# A nanobody against a Gudongella thioredoxin family protein

The target is a thioredoxin family protein from Gudongella.

Target sequence: MEESRIFWIKDQTELDEFSARGRFILYFSSKGCNVCHSVFPKLIQLLKDHPIDIGRIDVDDSKKLAGQSLIFSIPTIIIFDEGREIHRESRFIDFLGLERLFSIMFQ

Starting nanobody, numbered sequentially along the chain: QVQLQESGGGLVQTGGSLRLSCKASGRTSGILLMAWSRQAPGKQREFVASIIWESGSTYYSGSVKGRFTVSRDNAKETVYLQMNDLKPEDSAVYYCAALAAKSPDYPNQQAVYWGRGTQVTVSS

Computed backbone of the complex, before any changes:
């Protein structure tokens, strides 16, 4: 995979299909979230050397998915590897920490 | 870091009521949200209800809204699920979950902790 692909996920069926990847990121946001708007491009840039597909979920359009994923605040980044949640981070993202995590995942 | 123990499950008739409890222990000061989920045989685990720990704000799945109430007792570090007007389709193992900060210094890095579940069986 040469670059991260972005999928919008609206319901559980789409989430189940997306989650078959084993390694992926879920990104929870809303249209009116200014922090979400600034965080997402930074996440994409960070993944240039370590491409991982991203499923985007709008918490206002998909309240059931937000509840199912136990979303407290936005933006929330949840990282999965081998089908398991390995990291979850919200609002004020530690991008240096994420860079280290992605490097470990790809070693 | 957070341990969760559910209780209060059992056998109940259609139309009946049951109250589940979930006691949190361990490092509970970082809890942000507690939730109930359930899993029936052959089905995926589904969200039931949640409560934001500090504010007490609640959210319910459509299938239980108006029949179930989530509440908390912060002094006992316990969350409750009051289930009224129970139906056979409510039969499941009910799991308590907590979303909690991993560390006081990094409250934005979180983990989800699960209880072992308690069985609810609704008979006709």
């Amino acid at each position: 995979m040469e670059e991260s692909r972005i999928f919008w996920i609206k319901d559980q069926t789409e989430l189940d299909e997306f989650s078959a990847r084993g390694r992926f990121i879920l990104y929870f946001s809303s249209k009116g979230c200014n922090v979400c708007h600034s965080v997402f491009p930074k996440l994409i840039q960070l993944l240039k050397d370590h491409p991982i597909d991203i499923g985007r979920i709008d918490v206002d359009d998909s309240k059931k998915l937000a509840g199912q994923s136990l979303i407290f605040s936005i933006p929330t980044i949840i990282i999965f590897d081998e089908g398991r949640e390995i990291h979850r981070e919200s609002r004020f993202i530690d991008f240096l920490g994420l860079e280290r995590l992605f490097s470990i995942m790809f070693q | 870091q957070v341990q969760l123990q559910e209780s209060g499950g059992g056998l109940v008739q259609t139309g009946g009521s049951l109250r589940l409890s979930c006691k949190a222990s361990g490092r509970t000061s970082g809890i942000l949200l507690m939730a109930w989920s359930r899993q029936a045989p052959g089905k995926q685990r589904e969200f039931v209800a949640s409560i934001i720990w500090e504010s007490g704000s609640t959210y319910y799945s459509g299938s239980v809204k108006g029949r179930f109430t989530v509440s908390r007792d912060n002094a006992k570090e316990t969350v409750y699920l009051q289930m009224n007007d129970l139906k056979p389709e409510d039969s499941a193992v009910y799991y308590c979950a907590a979303l909690a900060a991993k560390s006081p210094d990094y409250p934005n890095q979180q983990a989800v902790y699960w209880g072992r579940g308690t069985q609810v069986t609704v008979s006709s």

All structures and outcomes here are computed predictions, and none was measured in a laboratory.

## Y59→D + K102→Q + V112→I

With Y59→D + K102→Q + V112→I, predicted binding dropped sharply from that of the starting design, the first parent. Y59 in CDR2 had rested on target K63. In CDR3, V112 had met target L70, and K102 had grazed target I86 and H87. The variant could not be placed reliably, so no single mutation could be blamed.

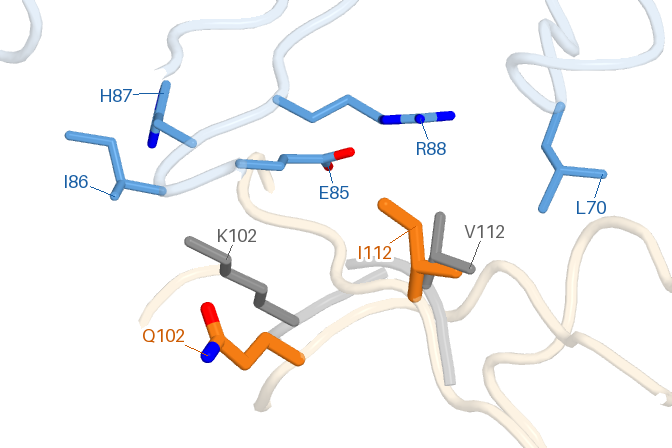
V112→I and K102→Q on the parent's pose near target L70, I86 and H87, with old side chains gray, new ones orange and target residues blue. In every panel, a dashed line is a polar contact in that particular model; some don't hold up in repeat predictions, and the text doesn't count them.

## Q109→E

Against the parent, Q109→E likely lost heavily on binding. Q109 in CDR3 had lain against target H87 and E89, and the variant had no dependable binding mode. Glutamate preserves glutamine's shape but adds a negative charge, suggesting repulsion from target E89.

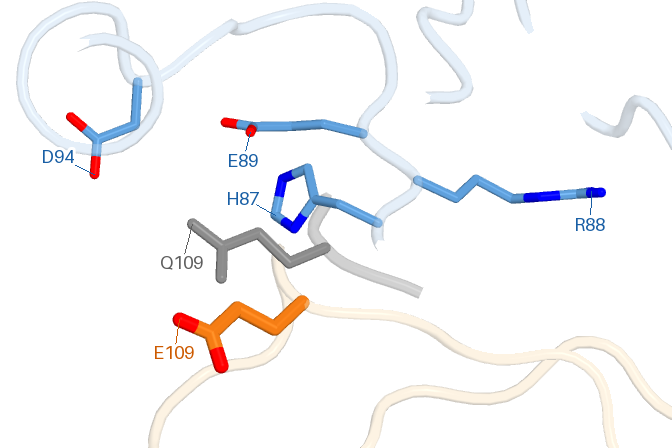
Q109→E on the parent's pose, beside target H87 and E89.

## L99→Y

Here L99→Y greatly lowered predicted binding. The CDR3 leucine had fitted against target F72 and R88, whereas the tyrosine variant found no convincing placement. A long, rigid ring with a polar tip may have been too much for this space.

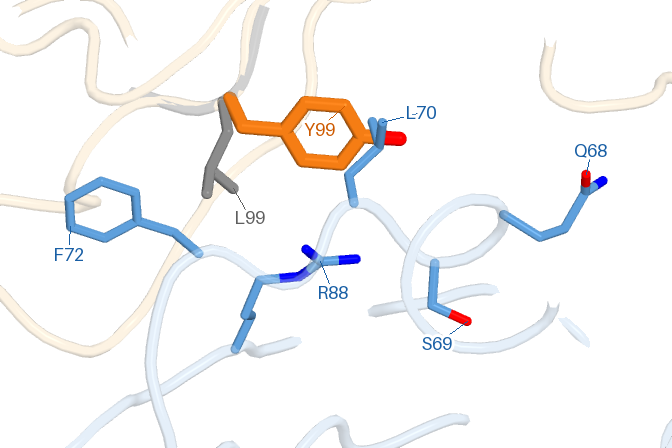
L99→Y on the parent's pose, near target L70, F72 and R88.

## Y59→L + Q110→E

The Y59→L + Q110→E variant probably bound the target better, and became the parent. L59 still leaned on target K63. In CDR3, E110 retained the glutamine's packing and backbone pairing with target R88 and its hydrogen bond to target S90. Binder L33 gained contact with target L70. A negative charge beside an arginine was plausibly helpful, but this design did not separate the mutations.

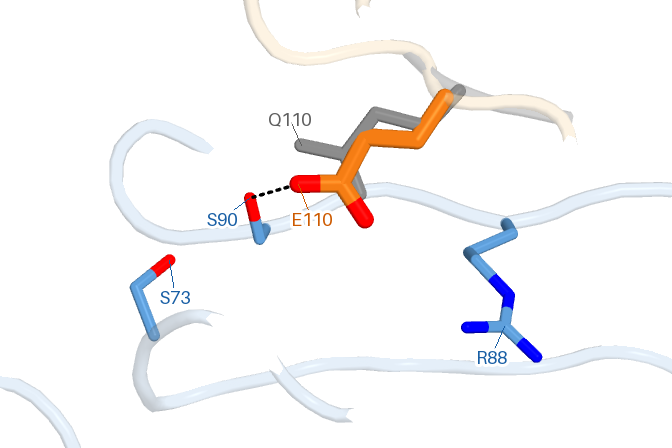
Q110→E with target S73, R88 and S90.

## L32→N

The modelled interaction of the L32→N variant kept about the parent's strength, and the mutation was not retained. Asparagine touched target F72 as the CDR1 leucine had, although binder L33 lost target L70. Position 32 apparently did not need a hydrophobic side chain.

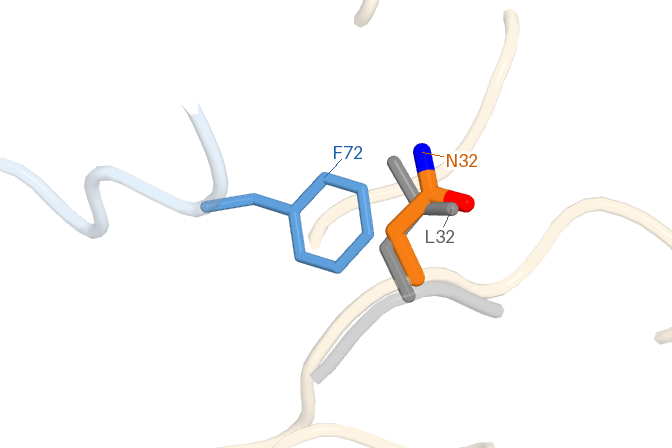
L32→N beside target F72.

## L59→Y + Q109→H

Predicted binding strength for L59→Y + Q109→H was far below the parent's. L59 had contacted target K63, and Q109 target H87 and E89, but the variant's placement was too uncertain to interpret. Since the starting design had accommodated Y59, suspicion fell mainly on histidine, a ring replacing a flexible amide.

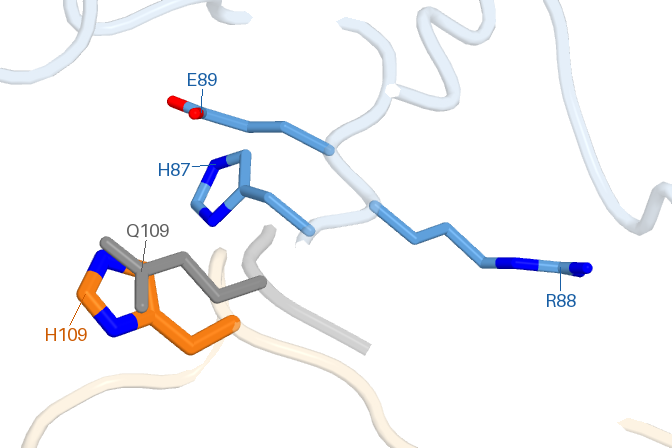
Q109→H on the parent's pose, near target H87, R88 and E89.

## L33→M + L59→W + N108→G

Given L33→M + L59→W + N108→G, computed binding fell steeply, and no reliable complex emerged. L33 had touched target L70, and L59 target K63. N108 in CDR3 had paired backbones with target S90 and rested on target F92. Glycine could have loosened that pairing, or tryptophan crowded its site, but the effects were inseparable.

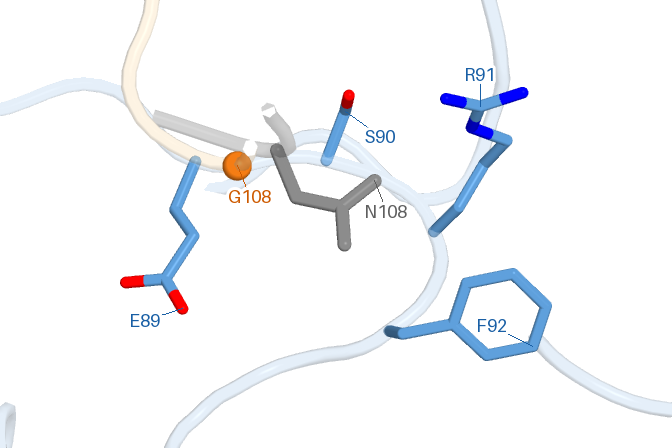
N108→G on the parent's pose, near target S90 and F92.

## D105→Y

D105→Y likely beat the parent on binding, and was carried forward. Neither aspartate nor tyrosine at this CDR3 position made persistent contact with the target, so contacts did not explain the gain. An influence on loop shape or overall charge was possible.

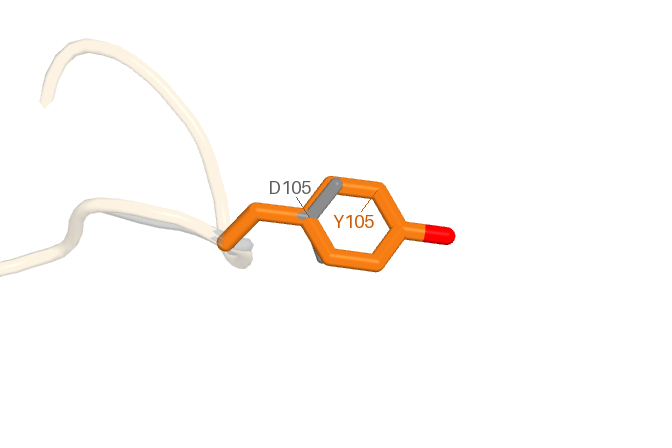
D105→Y, with no target residue close enough to be drawn.

## L99→V + E110→Q + A111→E

Together, L99→V + E110→Q + A111→E raised predicted binding, giving a new parent. The smaller V99 met target L70 in place of F72 and R88. Q110 preserved the contacts with target R88 and S90, and neither residue at 111 engaged the target steadily.

Elsewhere, binder L59 settled against target K63, V112 against target R88 and framework W114 against target L70, while N108 lost a hydrogen bond to the backbone of target S90. Repacking around valine may have helped, but the gain belonged to the whole set.

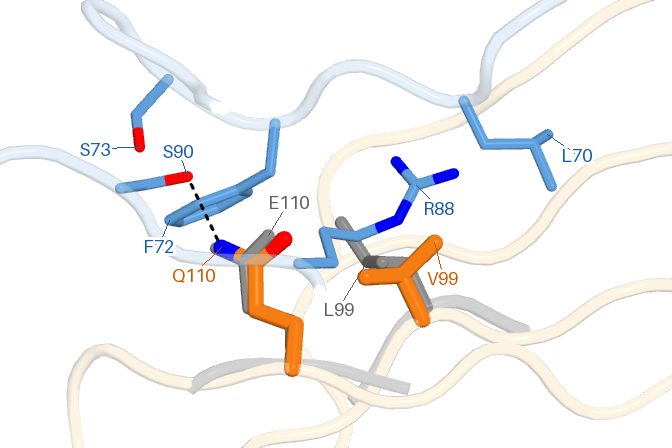
E110→Q and L99→V among target L70, F72, R88 and S90.

## L59→Y + Q109→H + Q110→T

The L59→Y + Q109→H + Q110→T variant probably bound much worse than the parent. Y59 added hydrogen bonds to the backbone of target K63 and K64, and H109 reached target D94 as well as H87 and E89. T110 kept the backbone pairing with target R88 and touched target F72, but lacked the hydrogen bond to target S90. The new contacts evidently did not compensate, perhaps because histidine and the short threonine fitted this stretch poorly.

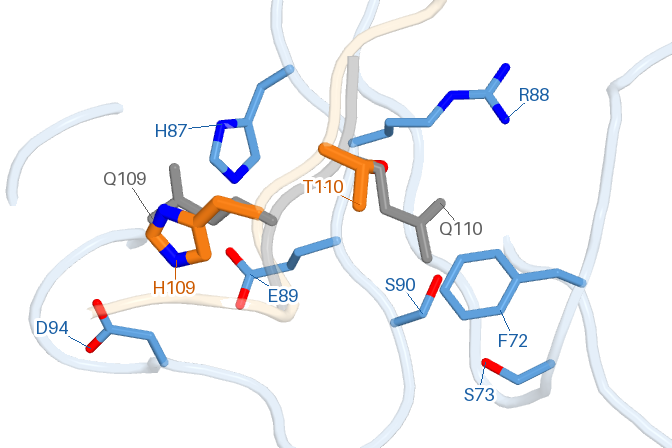
Q109→H and Q110→T near target H87, R88, E89, S90 and D94.

## L32→R + L59→Y + V112→I

With L32→R + L59→Y + V112→I, the modelled interaction held roughly level, and the parent stayed. R32 still met target F72, and I112 kept valine's contacts with target L70 and R88, but Y59 had no stable partner. Binder L33 and F47 gained target L70, while framework Q44 and R45 lost hydrogen bonds to target D16 and Q68. The tie suggested that Y59 and I112 alone had not caused the earlier large losses.

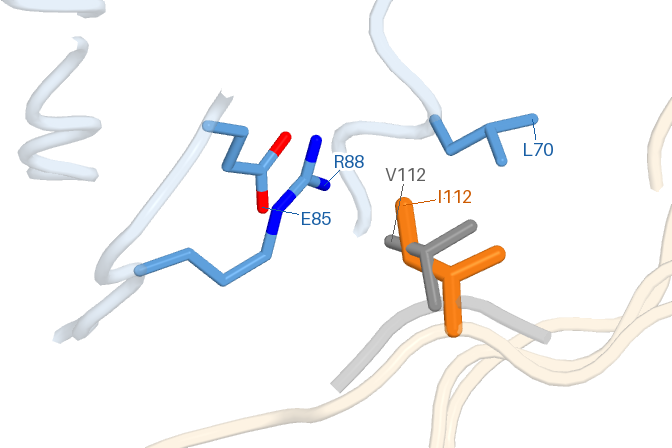
V112→I beside target L70, E85 and R88.

## L32→G + L33→Y + I52→L

Binding for L32→G + L33→Y + I52→L was predicted to be weaker than the parent's. All three original residues had touched target F72. G32 let go, L52 in CDR2 held on, and Y33 spanned target F72 and L70. Binder F47 lost its packing with target Q68, L59 its contact with target K63, and Q110 its hydrogen bond to target S90. Reshaping the cluster around F72 may have shifted the whole binder.

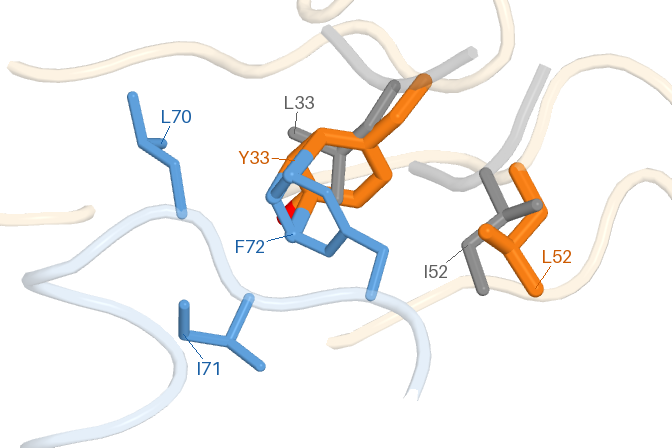
L33→Y and I52→L around target L70, I71 and F72.

## L32→Q + I52→V + N108→K

Under L32→Q + I52→V + N108→K, predicted binding stayed about level, and none was kept. Q32 maintained contact with target F72, which the shorter V52 only brushed, while binder V99 and Q110 moved against that ring. K108 preserved the pairing with target S90, a main-chain bond that needs no particular side chain.

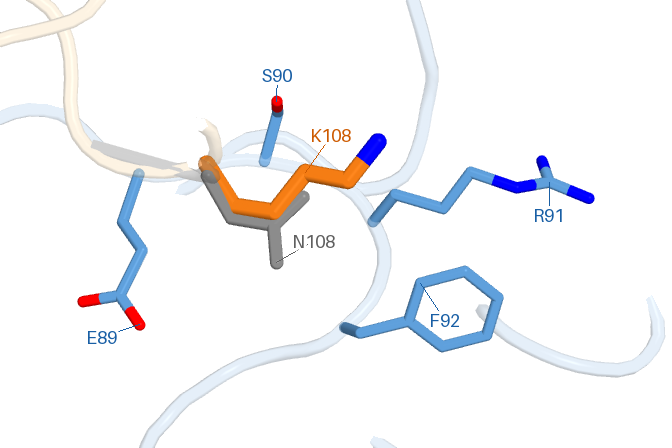
N108→K near target S90, R91 and F92.

## L33→P

Compared with the parent, L33→P likely lost on binding. Proline still touched target F72, but binder L32 no longer did. Framework Q44 lost its hydrogen bond to target D16, and F47 its packing with target Q68. Proline restricts the backbone and has no amide hydrogen, so it may have distorted CDR1.

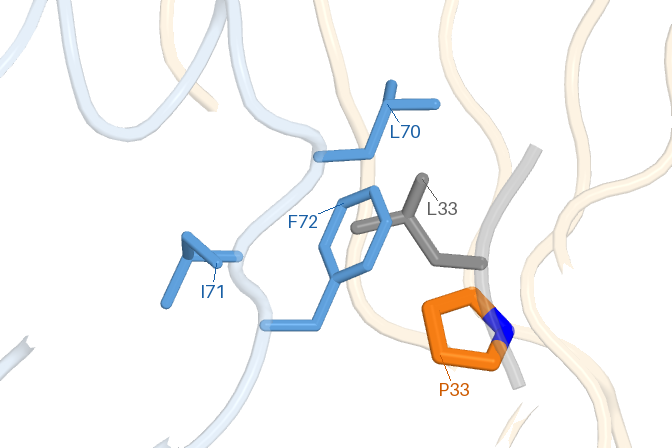
P33 in place of L33, by target L70, I71 and F72.

## Q110→E

On its own, Q110→E raised computed binding, and the variant became the parent. The backbone pairing and packing with target R88 and the hydrogen bond to target S90 were unchanged. Glutamate offered the same reach with a negative charge, so attraction to R88 was a reasonable inference, although no salt bridge appeared. The earlier design that gained while reversing this mutation had probably done so through its other changes.

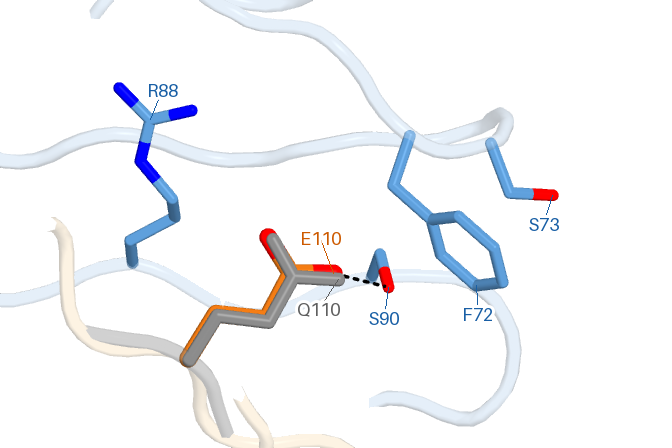
Q110→E among target F72, S73, R88 and S90.

## E110→D

The E110→D variant probably bound far worse than the parent. Aspartate retained the bonds to target R88 and S90, touched target F72 and even formed a salt bridge with target R91. These contacts did not account for the loss. With a side chain one methylene shorter, the loop may have had to strain to make them, as it may have with threonine.

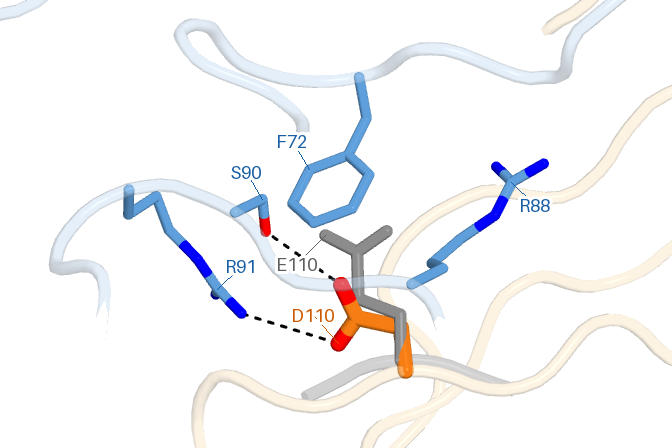
E110→D with target F72, R88, S90 and R91.

## L33→I

The predicted interaction of the L33→I variant lost strength against the parent. Isoleucine still met target F72, but A97 in the binder's CDR3 lost contact with target L70. The two isomers differ in where they branch, so shape seemed to matter here beyond hydrophobicity.

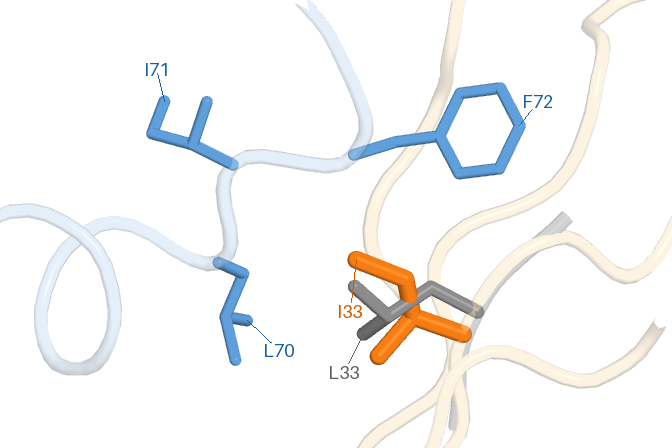
L33→I near target L70, I71 and F72.

## N108→I

Computed binding strength for N108→I was lower than for the parent. Isoleucine kept the backbone pairing with target S90 and extended its packing from target F92 to I93 and D94. However, asparagine's hydrogen bond to the F92 backbone vanished, and binder Q109 lost target E89. Because lysine had been tolerated in a combination, a branched, nonpolar side chain was a likelier problem than the missing bond alone.

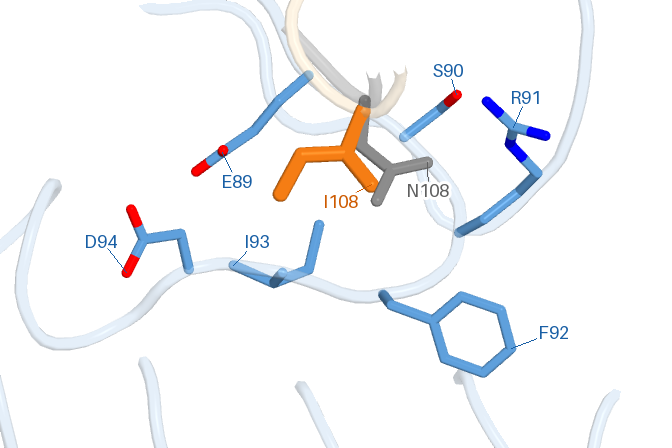
N108→I beside target S90, F92, I93 and D94.

## L32→A + Q109→N

With L32→A + Q109→N, predicted binding dropped, and the parent was retained. A32 still reached target F72, but N109 only skimmed target H87, R88 and E89. Binder Q44, A97 and V112 lost contacts with target D16, L70 and R88, respectively. Asparagine was probably too short to replace glutamine, though alanine may have contributed.

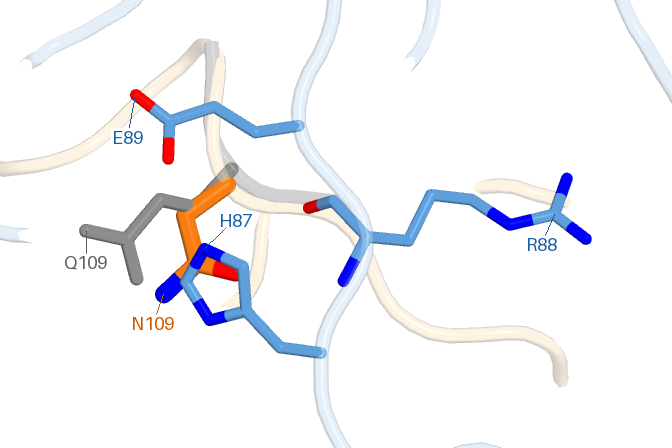
Q109→N near target H87, R88 and E89.

## What the predictions favor

The best design carried Y59→L + L99→V + D105→Y + Q110→E + A111→E. It had a confidently modelled interface and was predicted to bind far better than the starting nanobody.

Final sequence: QVQLQESGGGLVQTGGSLRLSCKASGRTSGILLMAWSRQAPGKQREFVASIIWESGSTLYSGSVKGRFTVSRDNAKETVYLQMNDLKPEDSAVYYCAAVAAKSPYYPNQEEVYWGRGTQVTVSS

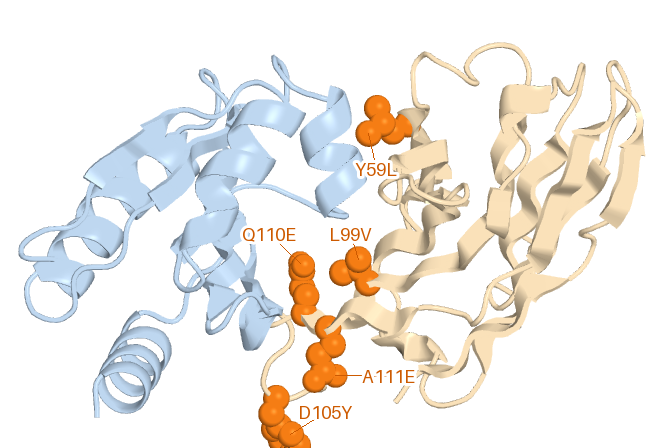
The final complex, with the target pale blue, the binder pale orange and side chains that differ from the start as orange spheres.

The predictions favored a CDR3 that paired its backbone with target R88 and S90 through positions 110 and 108. Position 110 did best with glutamate and accepted glutamine. Position 109, against target H87 and E89, did best with glutamine, and 108 with asparagine, though lysine seemed tolerable.

Target F72 and L70 called for closely fitted nonpolar groups: binder L33 and I52 at F72, and A97, V99, V112 and W114 at L70. Position 32 was permissive, accepting polar residues. Binder L59 met target K63, and framework Q44, R45 and F47, never mutated, held target D16, G67 and Q68. Y105 helped without direct contact.

The modelled outcomes argued against shortening position 110, placing an acid or probably a histidine at 109, using tyrosine at 99 or isoleucine at 108, and replacing L33. Extra contacts, even a salt bridge, were no assurance of better predicted binding.